The target was the chi subunit of DNA polymerase III from Alphaproteobacteria, part of the bacterial DNA replication machinery. The site spanned helices and loops, where a nanobody met a mixture of aromatic, polar and charged side chains.

Target sequence: MRVDFYHLQRSSLEQVLPKLAQMCYSRGLRLLIRTSVEDRAEYLNGLLWTYDANSWLPHGTQKDGYDAEQPVYITSAENNPNNATVVMLTDGGSFDEIKTFERCLNIFDGNDEDAVIQARKLWKSAVEARAEAYYWQQSADGRWEMKASKVPEEEGK

Starting nanobody: QVQLVESGGGLAQAGGSLRLSCAASGRTLSNFMYAWFRQPPGKEREFVAAGFWGGDSTYYADSVKGRFTISRDNAKNTVYLQMNSLKPEDTAVYYCAAHELRSSSSARGELYWGQGTQVTVSS

The predicted pose of the binder on its target:
């Protein structure tokens, strides 16, 4: 289990989320995007139609059908209809909500104090559960740089 | 393999209508998403409308909502874009696109583009 924390400072969710979703798709990984409320899921669904017309990213919600065939699925429910191995949190979440996935991408607004607090709580829970945790910030030129990591120690070494 | 061929473009007056067709060949579009995109002169390509072959969900850019309607005809394996209340701002090359949906997590579905059809709306 691996959790990557993307600290938004210079870029918005609208700039970062589509790029991370495209990265998952181009690597053949199925992605579940989980939001706190349905209106936000509908907003992000619409965003993925318009963010880069030259790079069409197939995606859907419950309203679209084809749940099992969607490479990127957007939902506010605590389910996994597209059998994703990667979950993306836009509004935080608990480790219990993500522990069944192989990887979590936690995108949080560094300018929102409550979002930062929730991200730190998830980090602590992930480390306590012996998940790998990686923390990323963008440099001045827009590259993601790893600023912290916690990898469980192997027993008896 | 899928080939997409657009037709129905041309010159229209502001306030007029055009209907674009996108004929698919090679395979049926069952298990596909389909869409129309457009590229206005001197601008990047932009989303217009989309739908799913096996369902009723449709999506539209704000600039065309209420004026344009996307649809398909399963028997003819064809996608349509009905464009009403045309404006000069609708002048663009219109592209049909289709994206295959697959249940297999190890293989991505194919993305197909047509070569485009010119729509010109004069004032």
């Amino acid at each position: 289990m691996r959790v990557d924390f993307y600290h938004l400072q210079r870029s918005s969710l609208e700039q970062v989320l589509p790029k991370l979703a495209q990265m998952c798709y181009s690597r053949g990984l199925r992605l579940l995007i989980r939001t706190s409320v349905e209106d936000r899921a509908e907003y992000l669904n619409g965003l993925l139609w318009t963010y880069d017309a030259n790079s069409w990213l197939p995606h859907g919600t419950q309203k679209d059908g084809y749940d099992a065939e969607q490479p990127v699925y957007i939902t506010s429910a605590e389910n996994n209809p597209n059998n994703a191995t990667v979950v993306m949190l836009t509004d935080g979440g608990s480790f219990d909500e993500i522990k069944t996935f192989e990887r979590c991408l936690n995108i949080f607004d560094g300018n929102d104090e409550d979002a930062v607090i929730q991200a730190r709580k998830l980090w602590k829970s992930a480390v306590e559960a012996r998940a790998e945790a990686y923390y990323w910030q963008q440099s001045a030129d827009g590259r993601w740089e790893m600023k912290a990591s916690k990898v469980p120690e192997e027993e008896g070494k | 393999q899928v080939q997409l061929v657009e037709s129905g473009g041309g010159l229209a007056q502001a306030g007029g209508s055009l209907r674009l067709s996108c004929a698919a060949s090679g395979r049926t579009l069952s298990n596909f998403m389909y869409a129309w995109f457009r590229q206005p002169p001197g601008k990047e390509r932009e989303f217009v409308a989309a739908g799913f072959w096996g369902g009723d969900s449709t999506y539209y850019a704000d600039s065309v909502k209420g004026r344009f309607t996307i649809s398909r005809d399963n028997a003819k394996n064809t996608v349509y874009l009905q464009m009403n209340s045309l404006k000069p701002e609708d002048t663009a090359v219109y592209y049909c696109a289709a994206h295959e949906l697959r249940s297999s997590s190890s293989a991505r579905g194919e993305l197909y583009w047509g070569q485009g059809t010119q729509v010109t709306v004069s004032s």

All structures and binding outcomes here were computed, and none was measured. Numbering runs sequentially along each chain. Each trial made one replacement in the best design so far, called the reference.

The first trial, p.Phe52Trp, enlarged a CDR2 ring that lay against the target's Asp64 and Tyr66. The replacement was predicted to weaken binding greatly. Tryptophan kept both partners and reached target Gln70, but binder Leu101 lost Tyr66, suggesting that the bigger ring disturbed its surroundings.

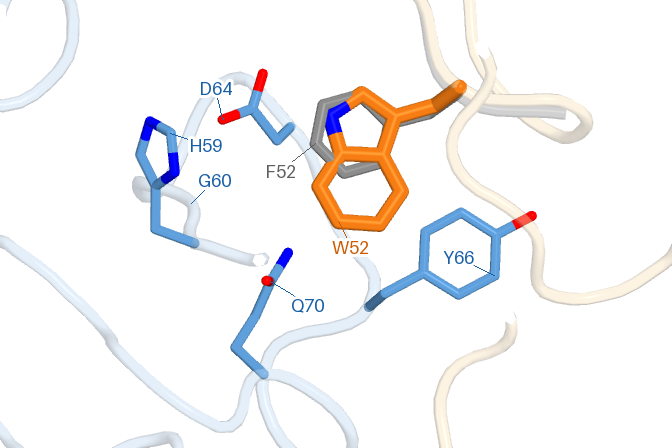
The p.Phe52Trp replacement near Asp64, Tyr66 and Gln70, with the old side chain gray, the new one orange and target residues blue. Here and below, any dashes link polar atoms that lie close in one sampled model; the discussion ignores those that don't recur across predictions.

In CDR2, p.Ser57Pro replaced a serine that hydrogen-bonded to the target's Asp64 and Lys63 backbone. With this replacement, predicted binding fell sharply. Proline only grazed those residues. It has neither a hydroxyl nor a backbone NH to donate, which probably left it poorly suited to this polar patch.

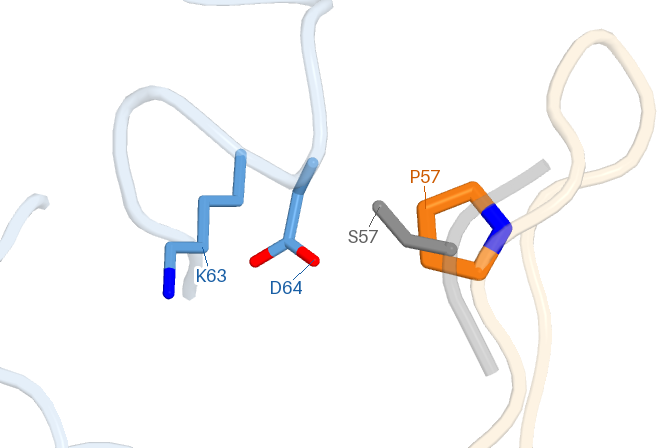
The p.Ser57Pro replacement beside target Lys63 and Asp64.

Next, p.Arg102Pro changed a CDR3 residue whose backbone hydrogen-bonded to target Arg30. The computed effect on binding was favorable, and the variant became the reference. Proline rested against target Pro71, although the Arg30 bond disappeared, as did the binder's Ser57 bond to Lys63 and Ser103 contact with Glu69. Nonpolar ring contact and a stiffer loop may have outweighed those losses.

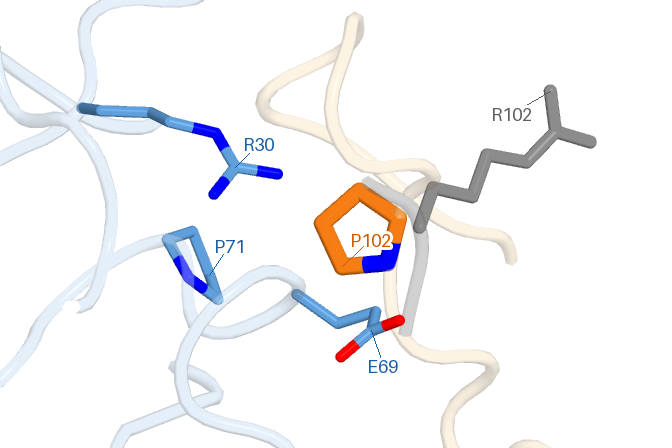
The p.Arg102Pro replacement with target Arg30, Glu69 and Pro71.

The p.Ala35Val trial added bulk to a CDR1 alanine touching target Trp56. In this variant, the binder's modelled hold was much weaker. Valine still touched Trp56, so the contacts did not explain the drop, though a branched side chain may have been too large there.

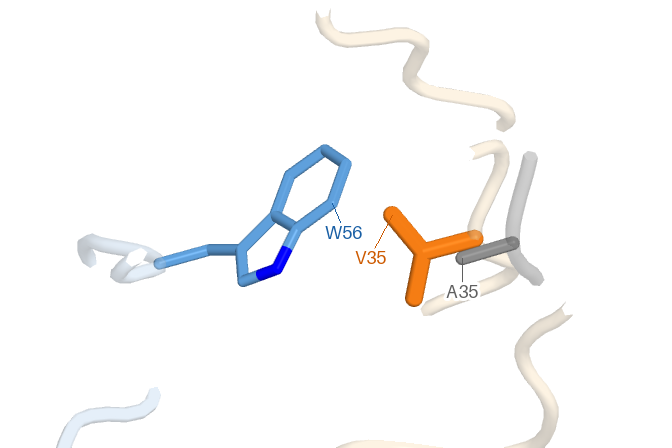
The p.Ala35Val replacement beside target Trp56.

With p.Tyr59Thr, CDR2 gave up a tyrosine that contacted the target's Trp49 and Asp64 and hydrogen-bonded to the latter. If this replacement were made, binding would be expected to suffer severely. Threonine hardly reached either partner, and the binder's Ser30 and Leu101 lost their interactions with target Tyr66. The short side chain apparently could not span the same distance.

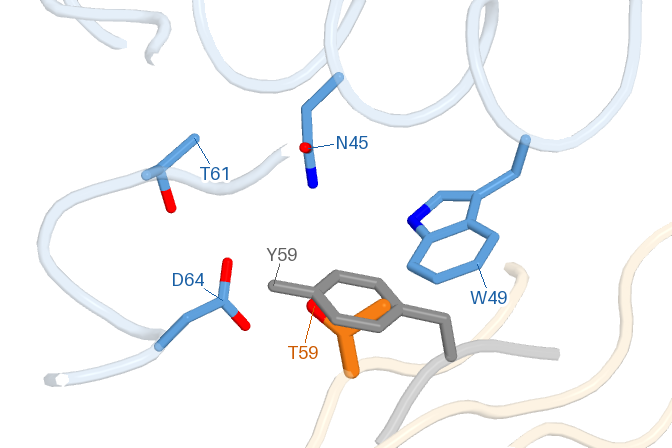
The p.Tyr59Thr replacement near target Trp49 and Asp64.

The p.Ala50Gly replacement removed a CDR2 methyl group that pressed against target Trp49. It strengthened predicted binding and was carried forward. Glycine made little contact with Trp49, but the binder's framework residues Phe37 and Arg45 gained contact with target Ala53. The freed space may have let the surfaces settle closer together.

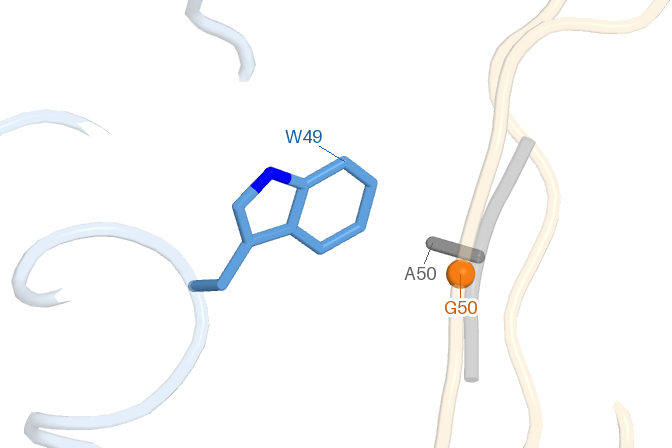
The p.Ala50Gly replacement beside target Trp49.

In CDR3, p.Gly109Arg put a long, charged side chain where glycine had only brushed target Tyr25. With it, computed binding weakened drastically. Arginine lay against Tyr25 and hydrogen-bonded to its backbone, while binder Arg45 bonded to target Asn54. However, binder Arg108 lost its Tyr25 contact and its bond to the target's Ser26 backbone, so the new arginine probably displaced a useful neighbor.

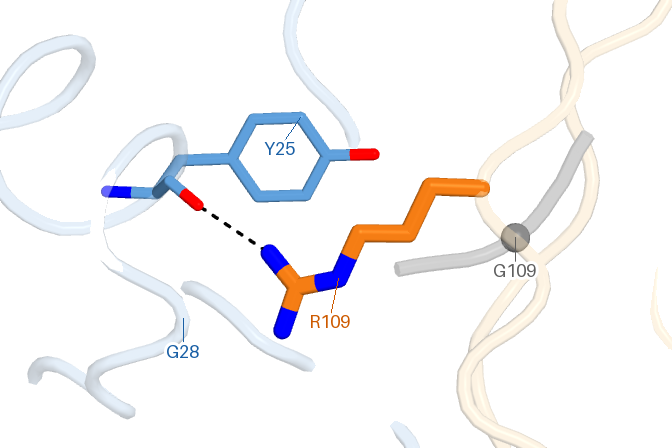
The p.Gly109Arg replacement near target Tyr25 and Gly28.

The p.Met33Gln trial made a CDR1 side chain polar where it met the target's Trp49, Trp56 and Pro58. The predicted effect was about neutral, and the reference stayed. Glutamine kept those contacts and added hydrogen bonds to Trp56 and the target's His59 backbone. Other contacts came and went, including a loss between binder Phe52 and target Tyr66. The new bonds may only have repaid the cost of burying an amide.

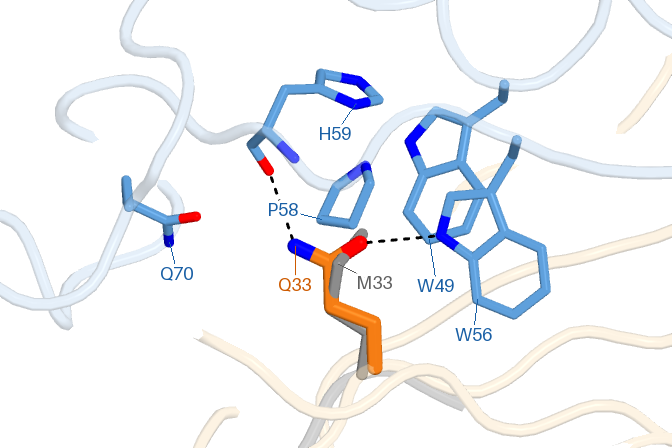
The p.Met33Gln replacement among target Trp49, Trp56, Pro58 and His59.

Then p.His99Tyr enlarged a CDR3 ring lying against the target's Trp56 and Pro58. In this variant, the predicted hold on the target was weaker. Tyrosine also reached target Pro71, but binder Pro102 lost that partner. Despite some gains elsewhere, the binder's Phe37 and Arg45 also left target Ala53. The longer ring may have competed with Pro102 for space.

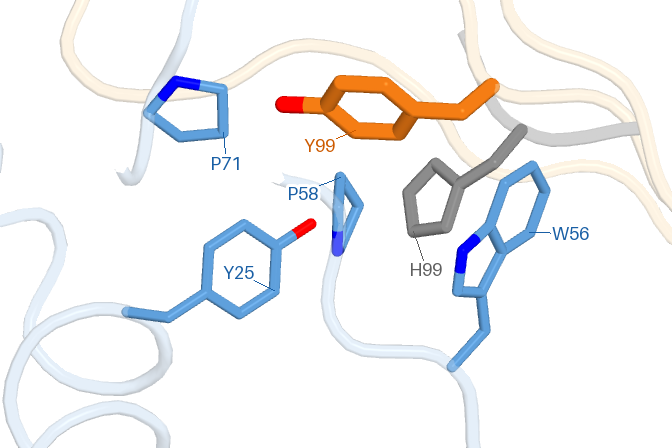
The p.His99Tyr replacement with target Trp56, Pro58 and Pro71.

The p.Ser30Arg replacement altered a CDR1 residue that hydrogen-bonded to target Tyr66 through its backbone. If it were made, binding would probably be little affected, according to the prediction, and it was not kept. Arginine made the same bond, consistent with an interaction that depended little on the side chain.

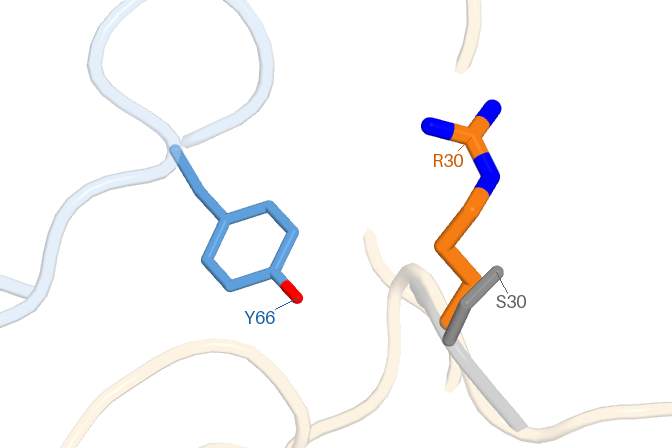
The p.Ser30Arg replacement beside target Tyr66.

Next door, p.Asn31Leu put a hydrophobic side chain in place of an asparagine that skimmed the target's Tyr66 and Glu69. It strengthened modelled binding and joined the reference. Leucine itself scarcely met Tyr66. Binder Phe32 now contacted that ring as Ser30 lost its bond to it, and binder Ala107 gained contact with target Leu29 and a backbone hydrogen bond with Gly28. The benefit was probably indirect, arising from repositioned loops.

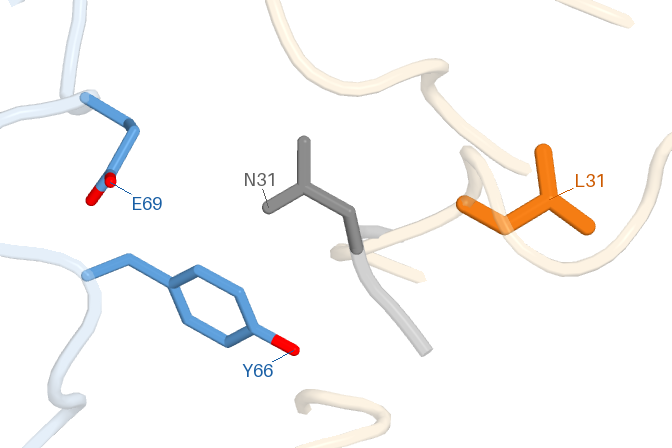
The p.Asn31Leu replacement near target Tyr66 and Glu69.

The p.Gly50Ala trial restored the CDR2 methyl group where glycine lay just within reach of target Trp49. With this reversal, predicted binding weakened. Alanine touched Trp49 again, but binder Phe52 no longer did, and binder His99 traded its hydrogen bond to the target's Trp56 backbone for one to Tyr25. Both trials at position 50 suggested that empty space helped the surrounding residues fit.

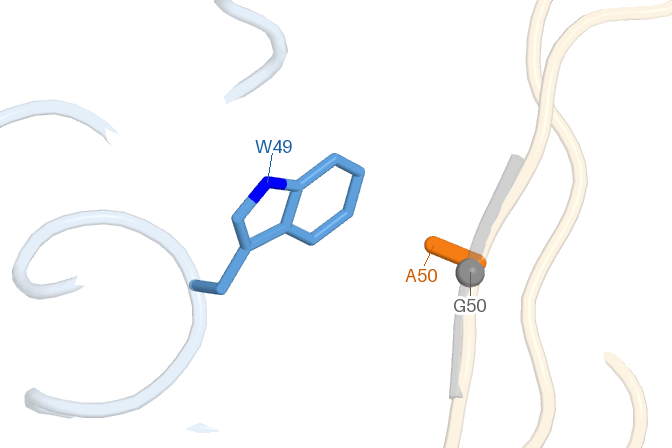
The p.Gly50Ala replacement beside target Trp49.

The p.His99Tyr replacement was tried again, now that the histidine hydrogen-bonded to the target's Trp56 backbone as well as touching Trp56 and Pro58. The computed effect was strongly unfavorable. Tyrosine added contacts with the target's Tyr25 and Pro71 but lacked the bond. Binder Pro102 again lost Pro71, and the framework again lost target Ala53. Crowding fitted both trials, and the missing bond may have deepened this loss.

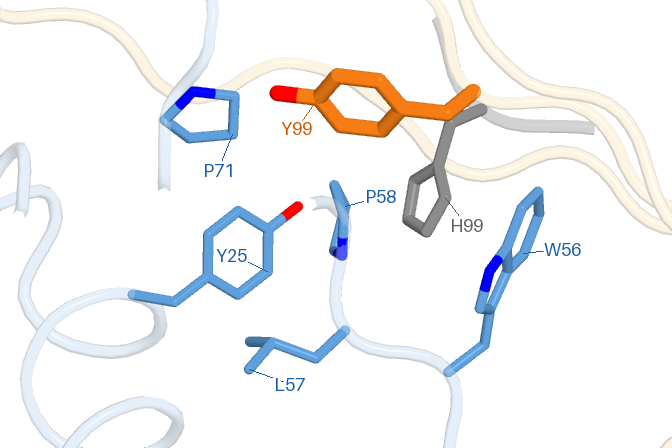
The p.His99Tyr replacement with target Tyr25, Trp56, Pro58 and Pro71.

In CDR3, p.Ala107Ser added a hydroxyl to an alanine nestled among the target's Gly28, Leu29, Arg30 and Pro71, with a backbone hydrogen bond to Gly28. In this variant, the modelled hold was essentially unchanged, so alanine stayed. Serine touched Gly28 and bonded to its backbone but lost the other partners. The polar interaction may have been enough to compensate.

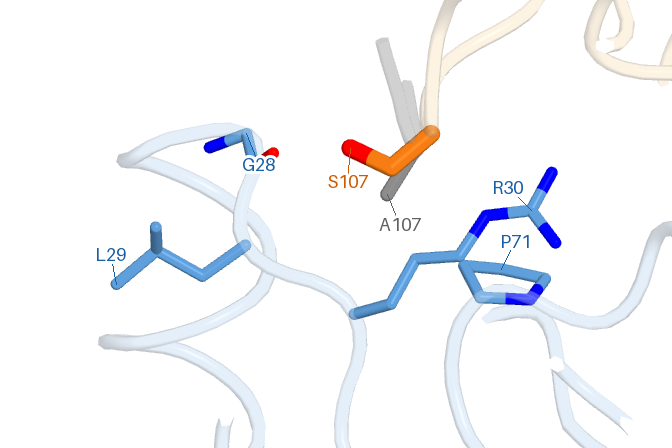
The p.Ala107Ser replacement among target Gly28, Leu29, Arg30 and Pro71.

The p.Phe52Tyr trial added a hydroxyl to the CDR2 ring, which by then contacted the target's Trp49, Asp64 and Tyr66. If it were made, binding would be expected to suffer. Tyrosine hydrogen-bonded to Asp64 and the target's His59 backbone but lost Tyr66. Binder Ser57 regained its bond to target Lys63, while the binder's Pro102 and Ala107 lost Pro71 and Leu29, respectively. Satisfying the hydroxyl may have shifted the wider fit.

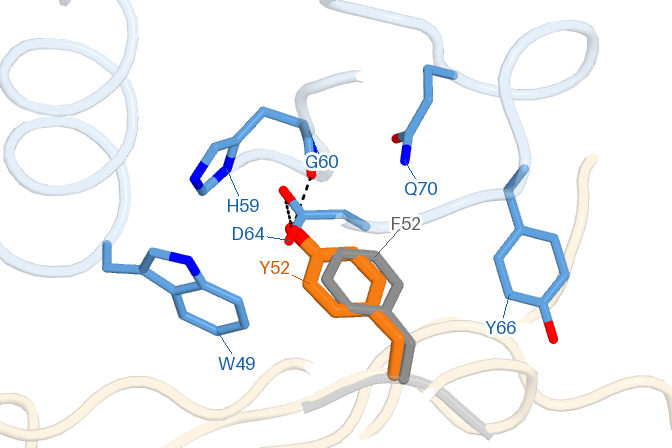
The p.Phe52Tyr replacement with target Trp49, His59, Asp64 and Tyr66.

At the same position, p.Phe52Arg placed a positive charge among those three target residues. It greatly weakened predicted binding. Arginine formed a salt bridge with Asp64 and bonded to the His59 backbone, but it too lost Tyr66. Binder Gly54 lost its bond to Tyr66, and Ala107 lost its Gly28 bond and Leu29 contact. Tryptophan, tyrosine and arginine all reach farther than phenylalanine and carry polar groups, so this spot seemed to favor a nonpolar ring of the original size.

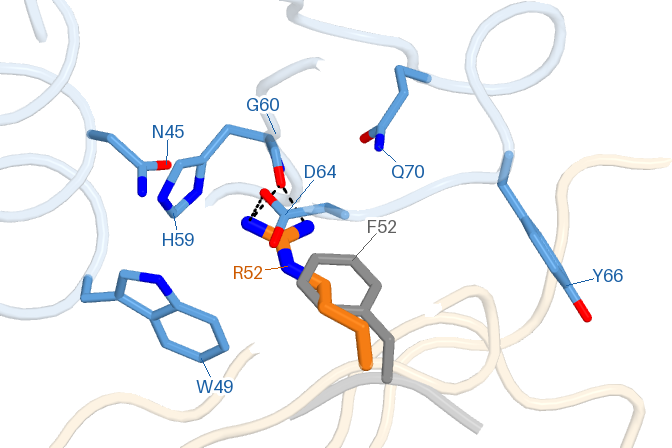
The p.Phe52Arg replacement with target Trp49, His59, Asp64 and Tyr66.

The p.Tyr59Thr replacement was also revisited, with the CDR2 tyrosine still touching the target's Trp49 and hydrogen-bonding to Asp64. With threonine, predicted binding dropped steeply. This time the new residue contacted and hydrogen-bonded to Trp49, but Asp64 was again lost. Both trials suggested that tyrosine mattered because it could engage the two target residues at once.

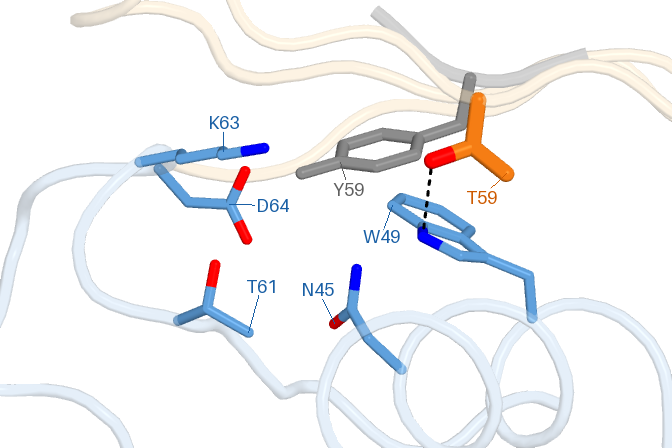
The p.Tyr59Thr replacement near target Trp49 and Asp64.

The best design carried p.Asn31Leu, p.Ala50Gly and p.Arg102Pro. It was predicted to bind far better than the starting nanobody, and its interface was modelled with confidence.

Final nanobody: QVQLVESGGGLAQAGGSLRLSCAASGRTLSLFMYAWFRQPPGKEREFVAGGFWGGDSTYYADSVKGRFTISRDNAKNTVYLQMNSLKPEDTAVYYCAAHELPSSSSARGELYWGQGTQVTVSS

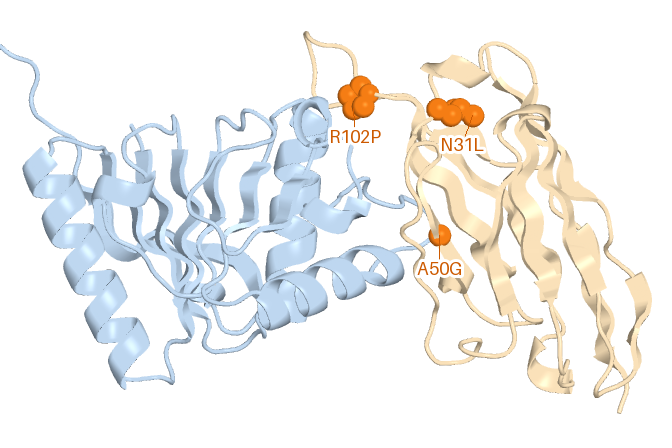
The final complex, with the target pale blue, the binder pale orange and the side chains that differ from the start shown as orange spheres.

For this target, the predictions favored a close, largely nonpolar fit around its Trp49, Trp56 and Pro58. The binder supplied this through Met33, Phe37, Phe47, Ala97 and Leu111, with glutamine tolerated at 33. Small residues were preferred beside the tryptophans, alanine over valine at 35 and glycine over alanine at 50, and histidine fared better than tyrosine at 99.

Around the target's Asp64 and Tyr66, the predictions favored phenylalanine at binder position 52, a hydrogen-bonding serine at 57 and the long reach of tyrosine at 59. Leucine at 31 appeared to help indirectly. In CDR3, they favored proline at 102 against target Pro71, alanine or serine at 107 beside target Gly28, and glycine at 109, leaving Arg108 free to meet the target's Tyr25 and Ser26.

The changes to avoid were added bulk at 35, 50, 52, 99 and 109, and loss of the groups at 57 and 59 that bonded to Asp64. New hydrogen bonds, and even a salt bridge, brought no predicted gain when they came at the expense of neighboring contacts.